Mutations in a nanobody modelled against a DUF4625 domain-containing protein

The target was a DUF4625 domain-containing protein from Bacteroidota, possibly a single domain of it: MKKILIVLVLAFVAMSCSDDDAQMFFFELVPTASVENVPEKFILNQADTLVVRFARPSICHSFQGFEFEREGNTRKIAVVTRVLEGGDQCVDPDEEDRVVPFIFRPEATGTVVLRFFQGDDADGEQQFLDIEVPIEEE

The starting nanobody, numbered sequentially like the target, was: QVQLQESGGGLVQAGGSLRLSCAASAAIFSNNNMGWYRQAPGKERAAAAAAFIDGNVFAADSVKGRFTISRDNAKNTVYLQMNSLKPEDTAVYYCAAFSMLNGQYIYWGQGTQVTVSS

Predicted starting complex, target first:
């Protein structure tokens, strides 16, 4: 089963833009290239900022935020971009990776596994960069 | 069982305000982006606003500056504050929960009618 869905039906603006006064766009997951500034431990109820790097697929992509899924002690995390439809104008950006903050504030002690989405393999299976970090009390 | 429950629709004069609410189960709310779609008479359902699970928000150009979406994680509820309402905002408003990571279909509420009179 394909686990990554490009949300074209969920492209909120595309459906709301029935006239010529709105630019069509959609949201797209973009693979995480790397994650930096990971602490040795998180502290319960204290925010930490990790550095997430990704390459824009085109100049029409802009960072929207993160999507994540919680299950037990895991967090799947994905970079979400907003993509303006521009056809031929959406060329490769020829740039260094974009750098964005990912802020994590744990709400329970234990160990968390942060799973950063890195695209699909040839079989359509999602790939992840897994980072395991303990969460301790102050 | 009902997984998304909308409330707060009704009849309002142009220029007025309404606040829509959508309560979700904890499982749906905690793992999904939440959004509001609307369907005007004779039109297709279109996205109006979204609150992403990371706290970022989006609003369509047609409602930007007038509608504000917010999430209350303690109540598993998403709100749509609609100000400066216009007759063209008349539609059935649907709460939705969606996730690109999960590859799942959209969860939909049953819809709530908003009618803006001239």
């Amino acid at each position: 089963m394909k686990k990554i869905l490009i949300v074209l039906v969920l492209a909120f603006v595309a459906m709301s833009c029935s006239d010529d006064d709105a630019q069509m766009f959609f949201f797209e997951l973009v693979p995480t290239a790397s994650v930096e500034n990971v602490p040795e431990k998180f502290i319960l109820n204290q925010a930490d900022t990790l550095v997430v790097r990704f390459a824009r697929p085109s100049i029409c992509h802009s960072f929207q935020g993160f999507e994540f899924e919680r299950e037990g002690n895991t967090r799947k995390i994905a970079v979400v971009t907003r993509v303006l439809e521009g056809g031929d104008q959406c060329v490769d950006p020829d740039e260094e990776d974009r750098v964005v903050p990912f802020i994590f504030r744990p709400e329970a002690t234990g160990t968390v596994v942060l799973r950063f989405f890195q695209g699909d393999d040839a079989d359509g299976e999602q790939q992840f960069l897994d980072i395991e970090v303990p969460i301790e009390e102050e | 069982q009902v997984q998304l429950q909308e409330s707060g629709g009704g009849l309002v004069q142009a220029g007025g305000s309404l606040r829509l609410s959508c309560a979700a189960s904890a499982a749906i709310f905690s793992n999904n982006n939440m959004g509001w779609y609307r369907q005007a008479p004779g039109k297709e359902r279109a996205a109006a606003a979204a609150a992403f699970i990371d706290g970022n928000v989006f609003a369509a150009d047609s409602v930007k500056g007038r509608f504000t979406i917010s999430r209350d994680n303690a109540k598993n509820t998403v709100y749509l504050q609609m100000n400066s309402l216009k007759p063209e905002d008349t539609a059935v408003y649907y709460c939705a929960a969606f996730s690109m990571l999960n590859g799942q279909y959209i969860y939909w509420g049953q819809g709530t009618q908003v009618t803006v009179s001239s």

All structures and binding outcomes described here were computed, not measured.

The first candidate changed the starting binder from G to D at position 35, F to V at 98 and S to T at 99. In a phrase, predicted binding was far worse. F98 in CDR3 had rested against target F12 and S99 had hydrogen-bonded to target E67, while G35 had no stable contact. No reliable pose emerged, and no single mutation could be blamed.

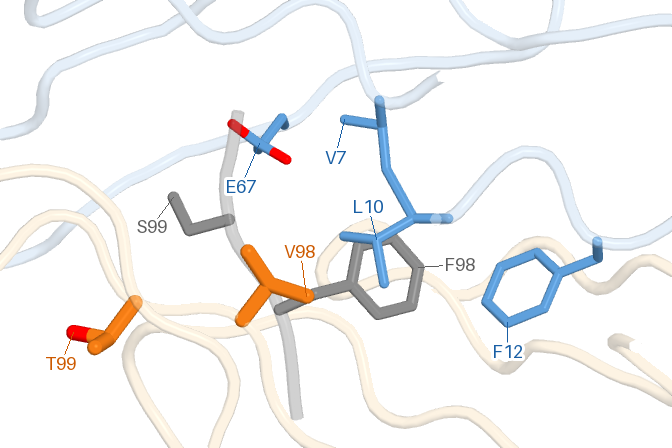
Binder F to V at 98 and S to T at 99, overlaid on the earlier pose near target F12 and E67, with old side chains gray, new ones orange and the target blue. In every panel, a dashed line is a polar contact in that particular model; the description keeps to bonds found in a majority of the models.

Introduced into the starting binder, L to A at position 101 was a large setback for predicted binding. This CDR3 leucine had packed against target L29, E67, F68, K76, A78 and F117. Alanine gave no dependable pose, suggesting that a bulky side chain here anchored the loop.

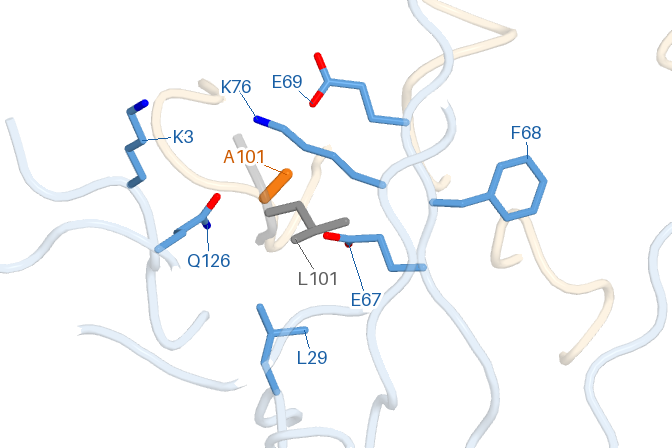
L to A at 101, overlaid on the earlier pose near target L29, E67, F68 and K76.

With N to I at position 31, D to E at 54 and L to S at 101, the modelled hold loosened greatly, and no pose was trustworthy. N31 in CDR1 and D54 in CDR2 had hydrogen-bonded to the backbone of target R70 and F66, respectively. Shrinking L101 was a plausible cause, given the alanine result.

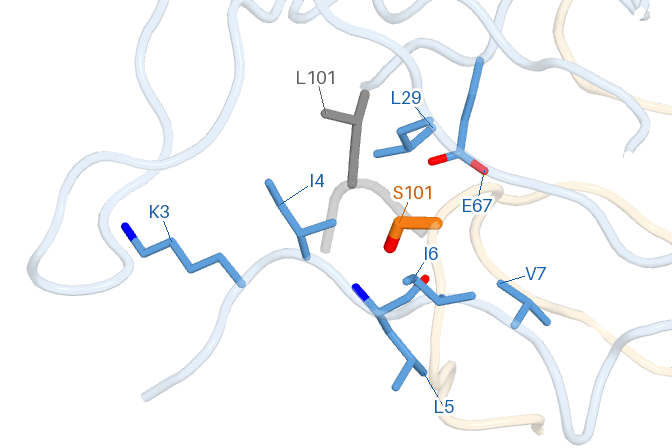
L to S at 101, overlaid on the earlier pose near target L29 and E67.

The predicted effect of F to W at position 98 with M to L at 100 was, in a word, neutral. L100 preserved methionine's packing on target F27, L29, E67 and V80, whereas W98 gave up target F12 and only grazed L8. The starting binder remained the reference.

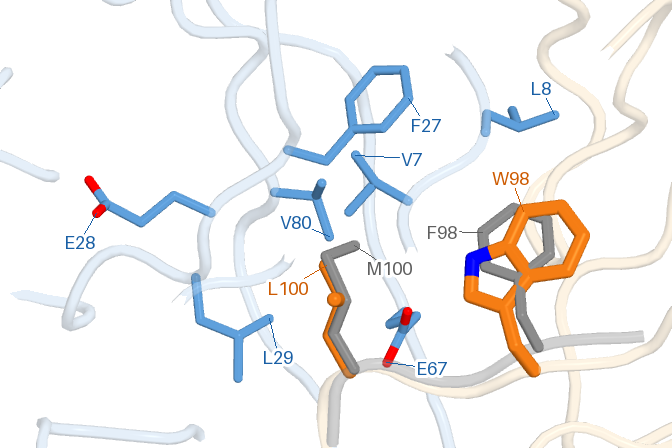
F to W at 98 and M to L at 100, with target L8, F27, L29 and V80.

Introduced together, G to D at position 35, D to E at 54 and S to T at 99 were also neutral for predicted binding. The pose was different, however: D35 formed a salt bridge with target R82, E54 formed one with target R98, and T99 no longer bonded to target E67. These new pairings may have offset the lost contacts, but the mutations were not retained.

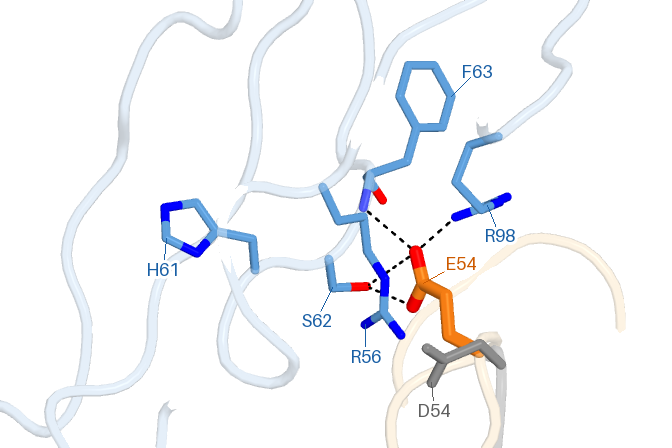
D to E at 54, with the old binder overlaid on the new pose near target R56, S62 and R98.

With F to S at position 58, the predicted hold tightened. This CDR2 phenylalanine had lain against target F25 and F27. Serine still touched F27 and added hydrogen bonds to target Q64 and R82. The pose shifted, bringing binder A47 onto target F25, A50 onto F27 and the A59 backbone to R82, while N31 lost its bond to R70. A small polar residue apparently let the binder settle against these aromatic rings. This candidate became the reference.

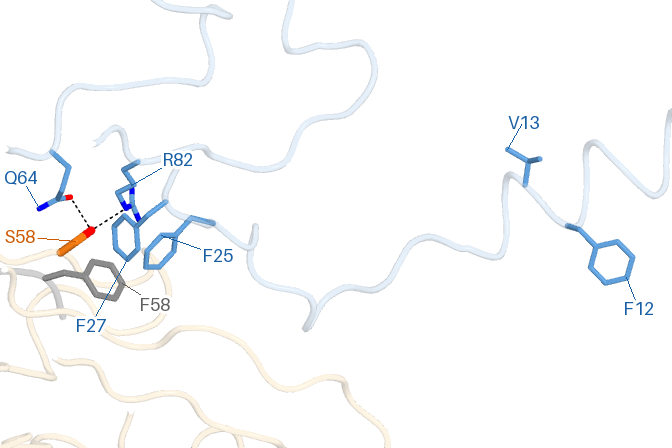
F to S at 58, with target F25, F27, Q64 and R82.

The prediction for F to N at position 52 with M to V at 100 was, in short, worse. F52 in CDR2 had covered target F27, Q64 and V80, but asparagine reached only Q64, with a hydrogen bond. V100 also lost V80 in the shifted pose. Both smaller residues probably left hydrophobic surface uncovered.

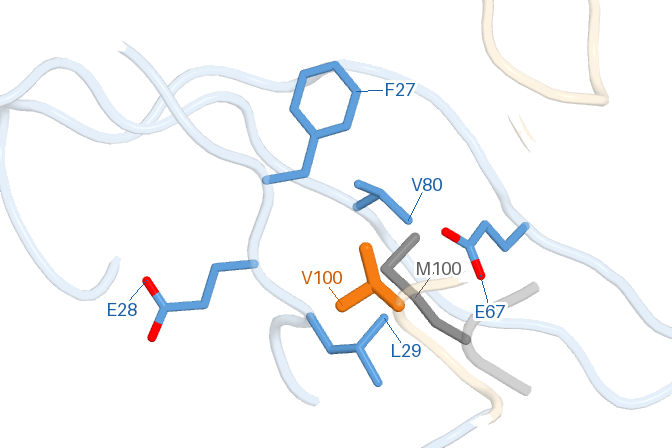
M to V at 100, with target F27, L29, E67 and V80.

Introduced alone, M to L at position 100 improved predicted binding and was carried forward. Leucine kept target F27, L29 and V80 and the backbone bond to E67, and lost E28, so the contacts did not explain the gain. Its less flexible side chain may have suited the site. The earlier neutral result had involved W98 and a different reference.

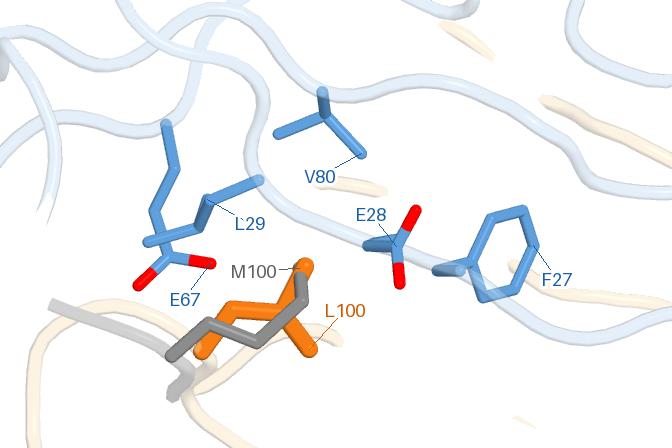
M to L at 100, with target F27, E28, L29 and V80.

With D to Y at position 54, the modelled hold loosened sharply. Aspartate had hydrogen-bonded to the backbone of target F66. Tyrosine made a backbone-to-backbone bond there and packed on target F66, F68 and F102, but the pose moved. Binder A46 and A47 left target M24 and F25, and S58 lost its bond to Q64. The local gain seemed to cost more elsewhere.

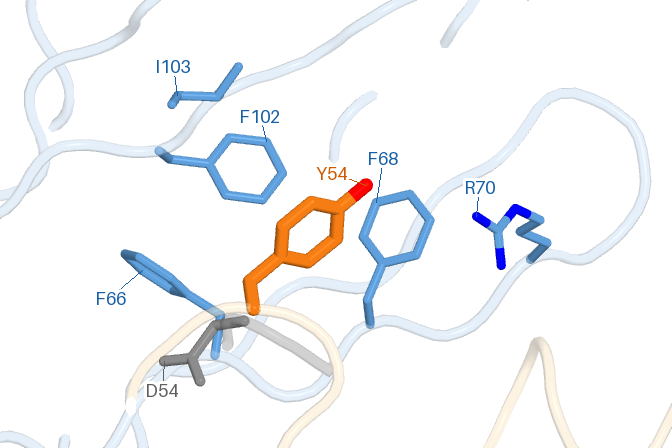
D to Y at 54, with the old binder overlaid on the new pose near target F66, F68 and F102.

For F to V at position 52 with D to W at 54, the predicted verdict was far worse. V52 kept none of phenylalanine's contacts, and W54 traded the bond to target F66 for packing on F68. Binder A46, A47 and A50 lost target M24, F25 and F27, echoing the displacement seen with tyrosine.

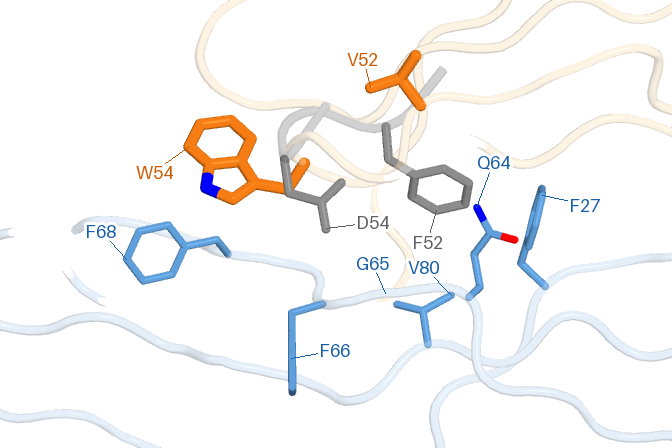
F to V at 52 and D to W at 54, with target F27, F66, F68 and V80.

Introduced together, N to D at position 33, V to W at 57 and S to G at 58 were a major setback for predicted binding. N33 in CDR1 had hydrogen-bonded to target E67, and aspartate instead put two negative charges close together. G58 lacked serine's bonds to target Q64 and R82, while W57 kept the backbone bond to Q64. Repulsion and lost hydrogen bonds could both have contributed.

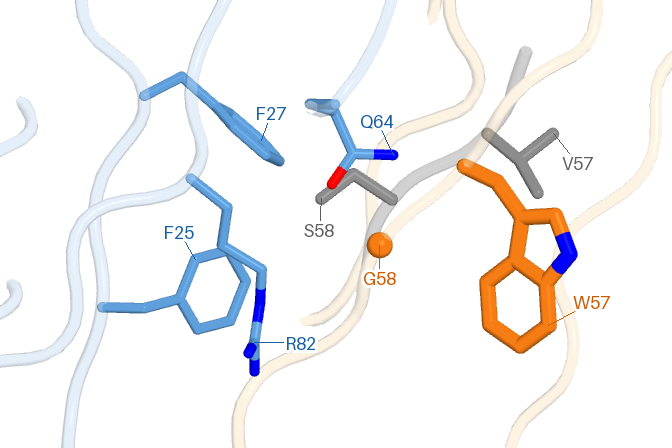
V to W at 57 and S to G at 58, with target F27, Q64 and R82.

With F to Y at position 98, the predicted hold loosened. In the reference, F98 packed on target F27, which tyrosine only brushed. The added hydroxyl may have fitted poorly at this nonpolar contact.

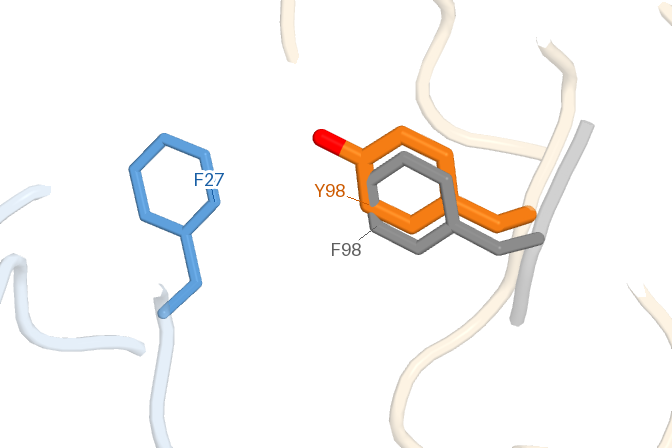
F to Y at 98, with target F27.

The forecast for F to V at position 52, S to D at 99 and L to Y at 101 was, in brief, much worse, with no credible pose. F52 had packed on target F27, S99 had bonded to E67, and L101 had lain against L29 and A78. Lost packing or an acid beside E67 could have been responsible, so tyrosine itself could not be judged.

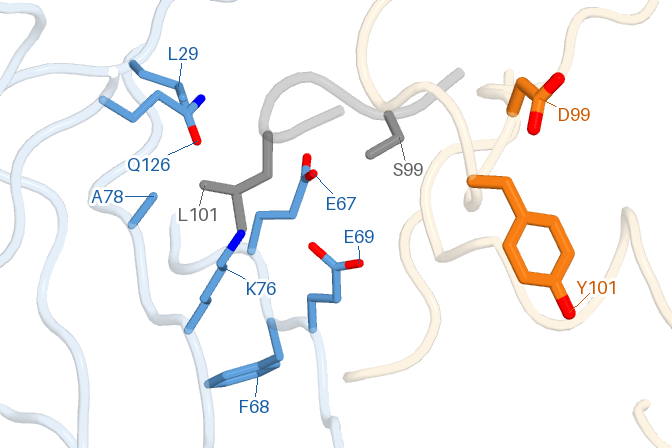
S to D at 99 and L to Y at 101, overlaid on the earlier pose near target L29, E67 and K76.

Introduced into the reference, I to L at position 53 and G to R at 103 improved predicted binding, and both were kept. Neither original residue had held a stable contact, nor did L53. R103 in CDR3 formed a salt bridge with target D120 and packed on Q126, making it the likelier contributor, although it was not tested alone.

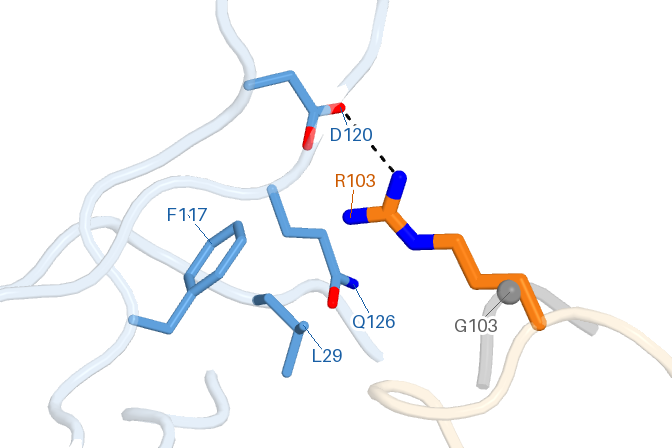
G to R at 103, with target D120 and Q126.

With S to N at position 99, L to F at 101 and N to R at 102, the modelled hold tightened. N99 exchanged serine's bond to target E67 for one to the F68 backbone, while packing on E67. F101 kept leucine's packing partners and added target E69, I77 and F117, though it lost the backbone bond to E67. N102 had only skimmed target E67 and E69, whereas arginine formed a salt bridge with E69. Fuller packing and complementary charge probably helped, and all three mutations entered the reference.

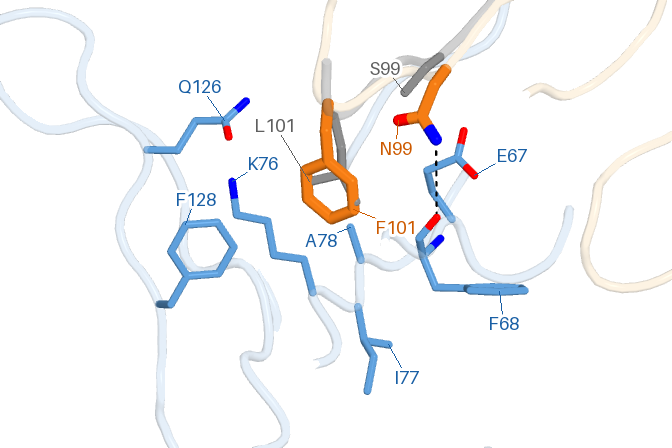
S to N at 99 and L to F at 101, with target E67, F68, I77 and F128.

The predicted effect of V to T at position 57 was, in a word, neutral. Both residues bonded to target Q64 through the backbone, so the side chain seemed to matter little. The reference was unchanged.

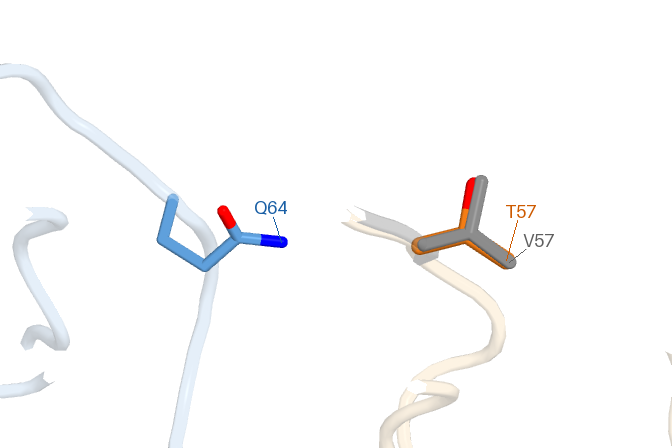
V to T at 57, with target Q64.

The best design carried L53, S58, N99, L100, F101, R102 and R103. It had a confidently modelled interface and was predicted to bind far better than the starting nanobody.

Its sequence was: QVQLQESGGGLVQAGGSLRLSCAASAAIFSNNNMGWYRQAPGKERAAAAAAFLDGNVSAADSVKGRFTISRDNAKNTVYLQMNSLKPEDTAVYYCAAFNLFRRQYIYWGQGTQVTVSS

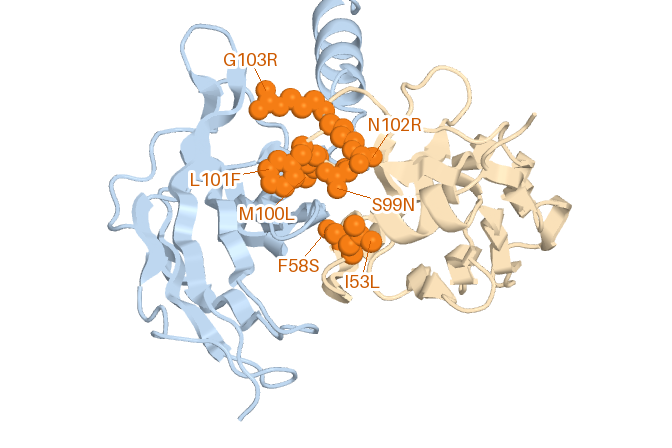
The final complex, with the target pale blue, the binder pale orange and side chains differing from the start as orange spheres.

Overall, the predictions favored hydrophobic cover for the target's strands: binder F52 and F98 on F27, L100 across F27, L29 and V80, and a large nonpolar residue at 101 among L29, F68, A78, F117 and F128. Binder alanines 46, 47 and 50 lay against target M24, F25 and F27. Small polar residues suited binder positions 54 and 58, bonding to target F66, Q64 and R82. Uncharged polar residues at binder 33 and 99 met target E67, and arginines at 102 and 103 paired with target E69 and D120. The predictions disfavored alanine at binder 101, tyrosine at 98 and large aromatics at 54. Less certainly, because they occurred only in combinations, they also disfavored smaller residues at 52 and acidic residues facing target E67.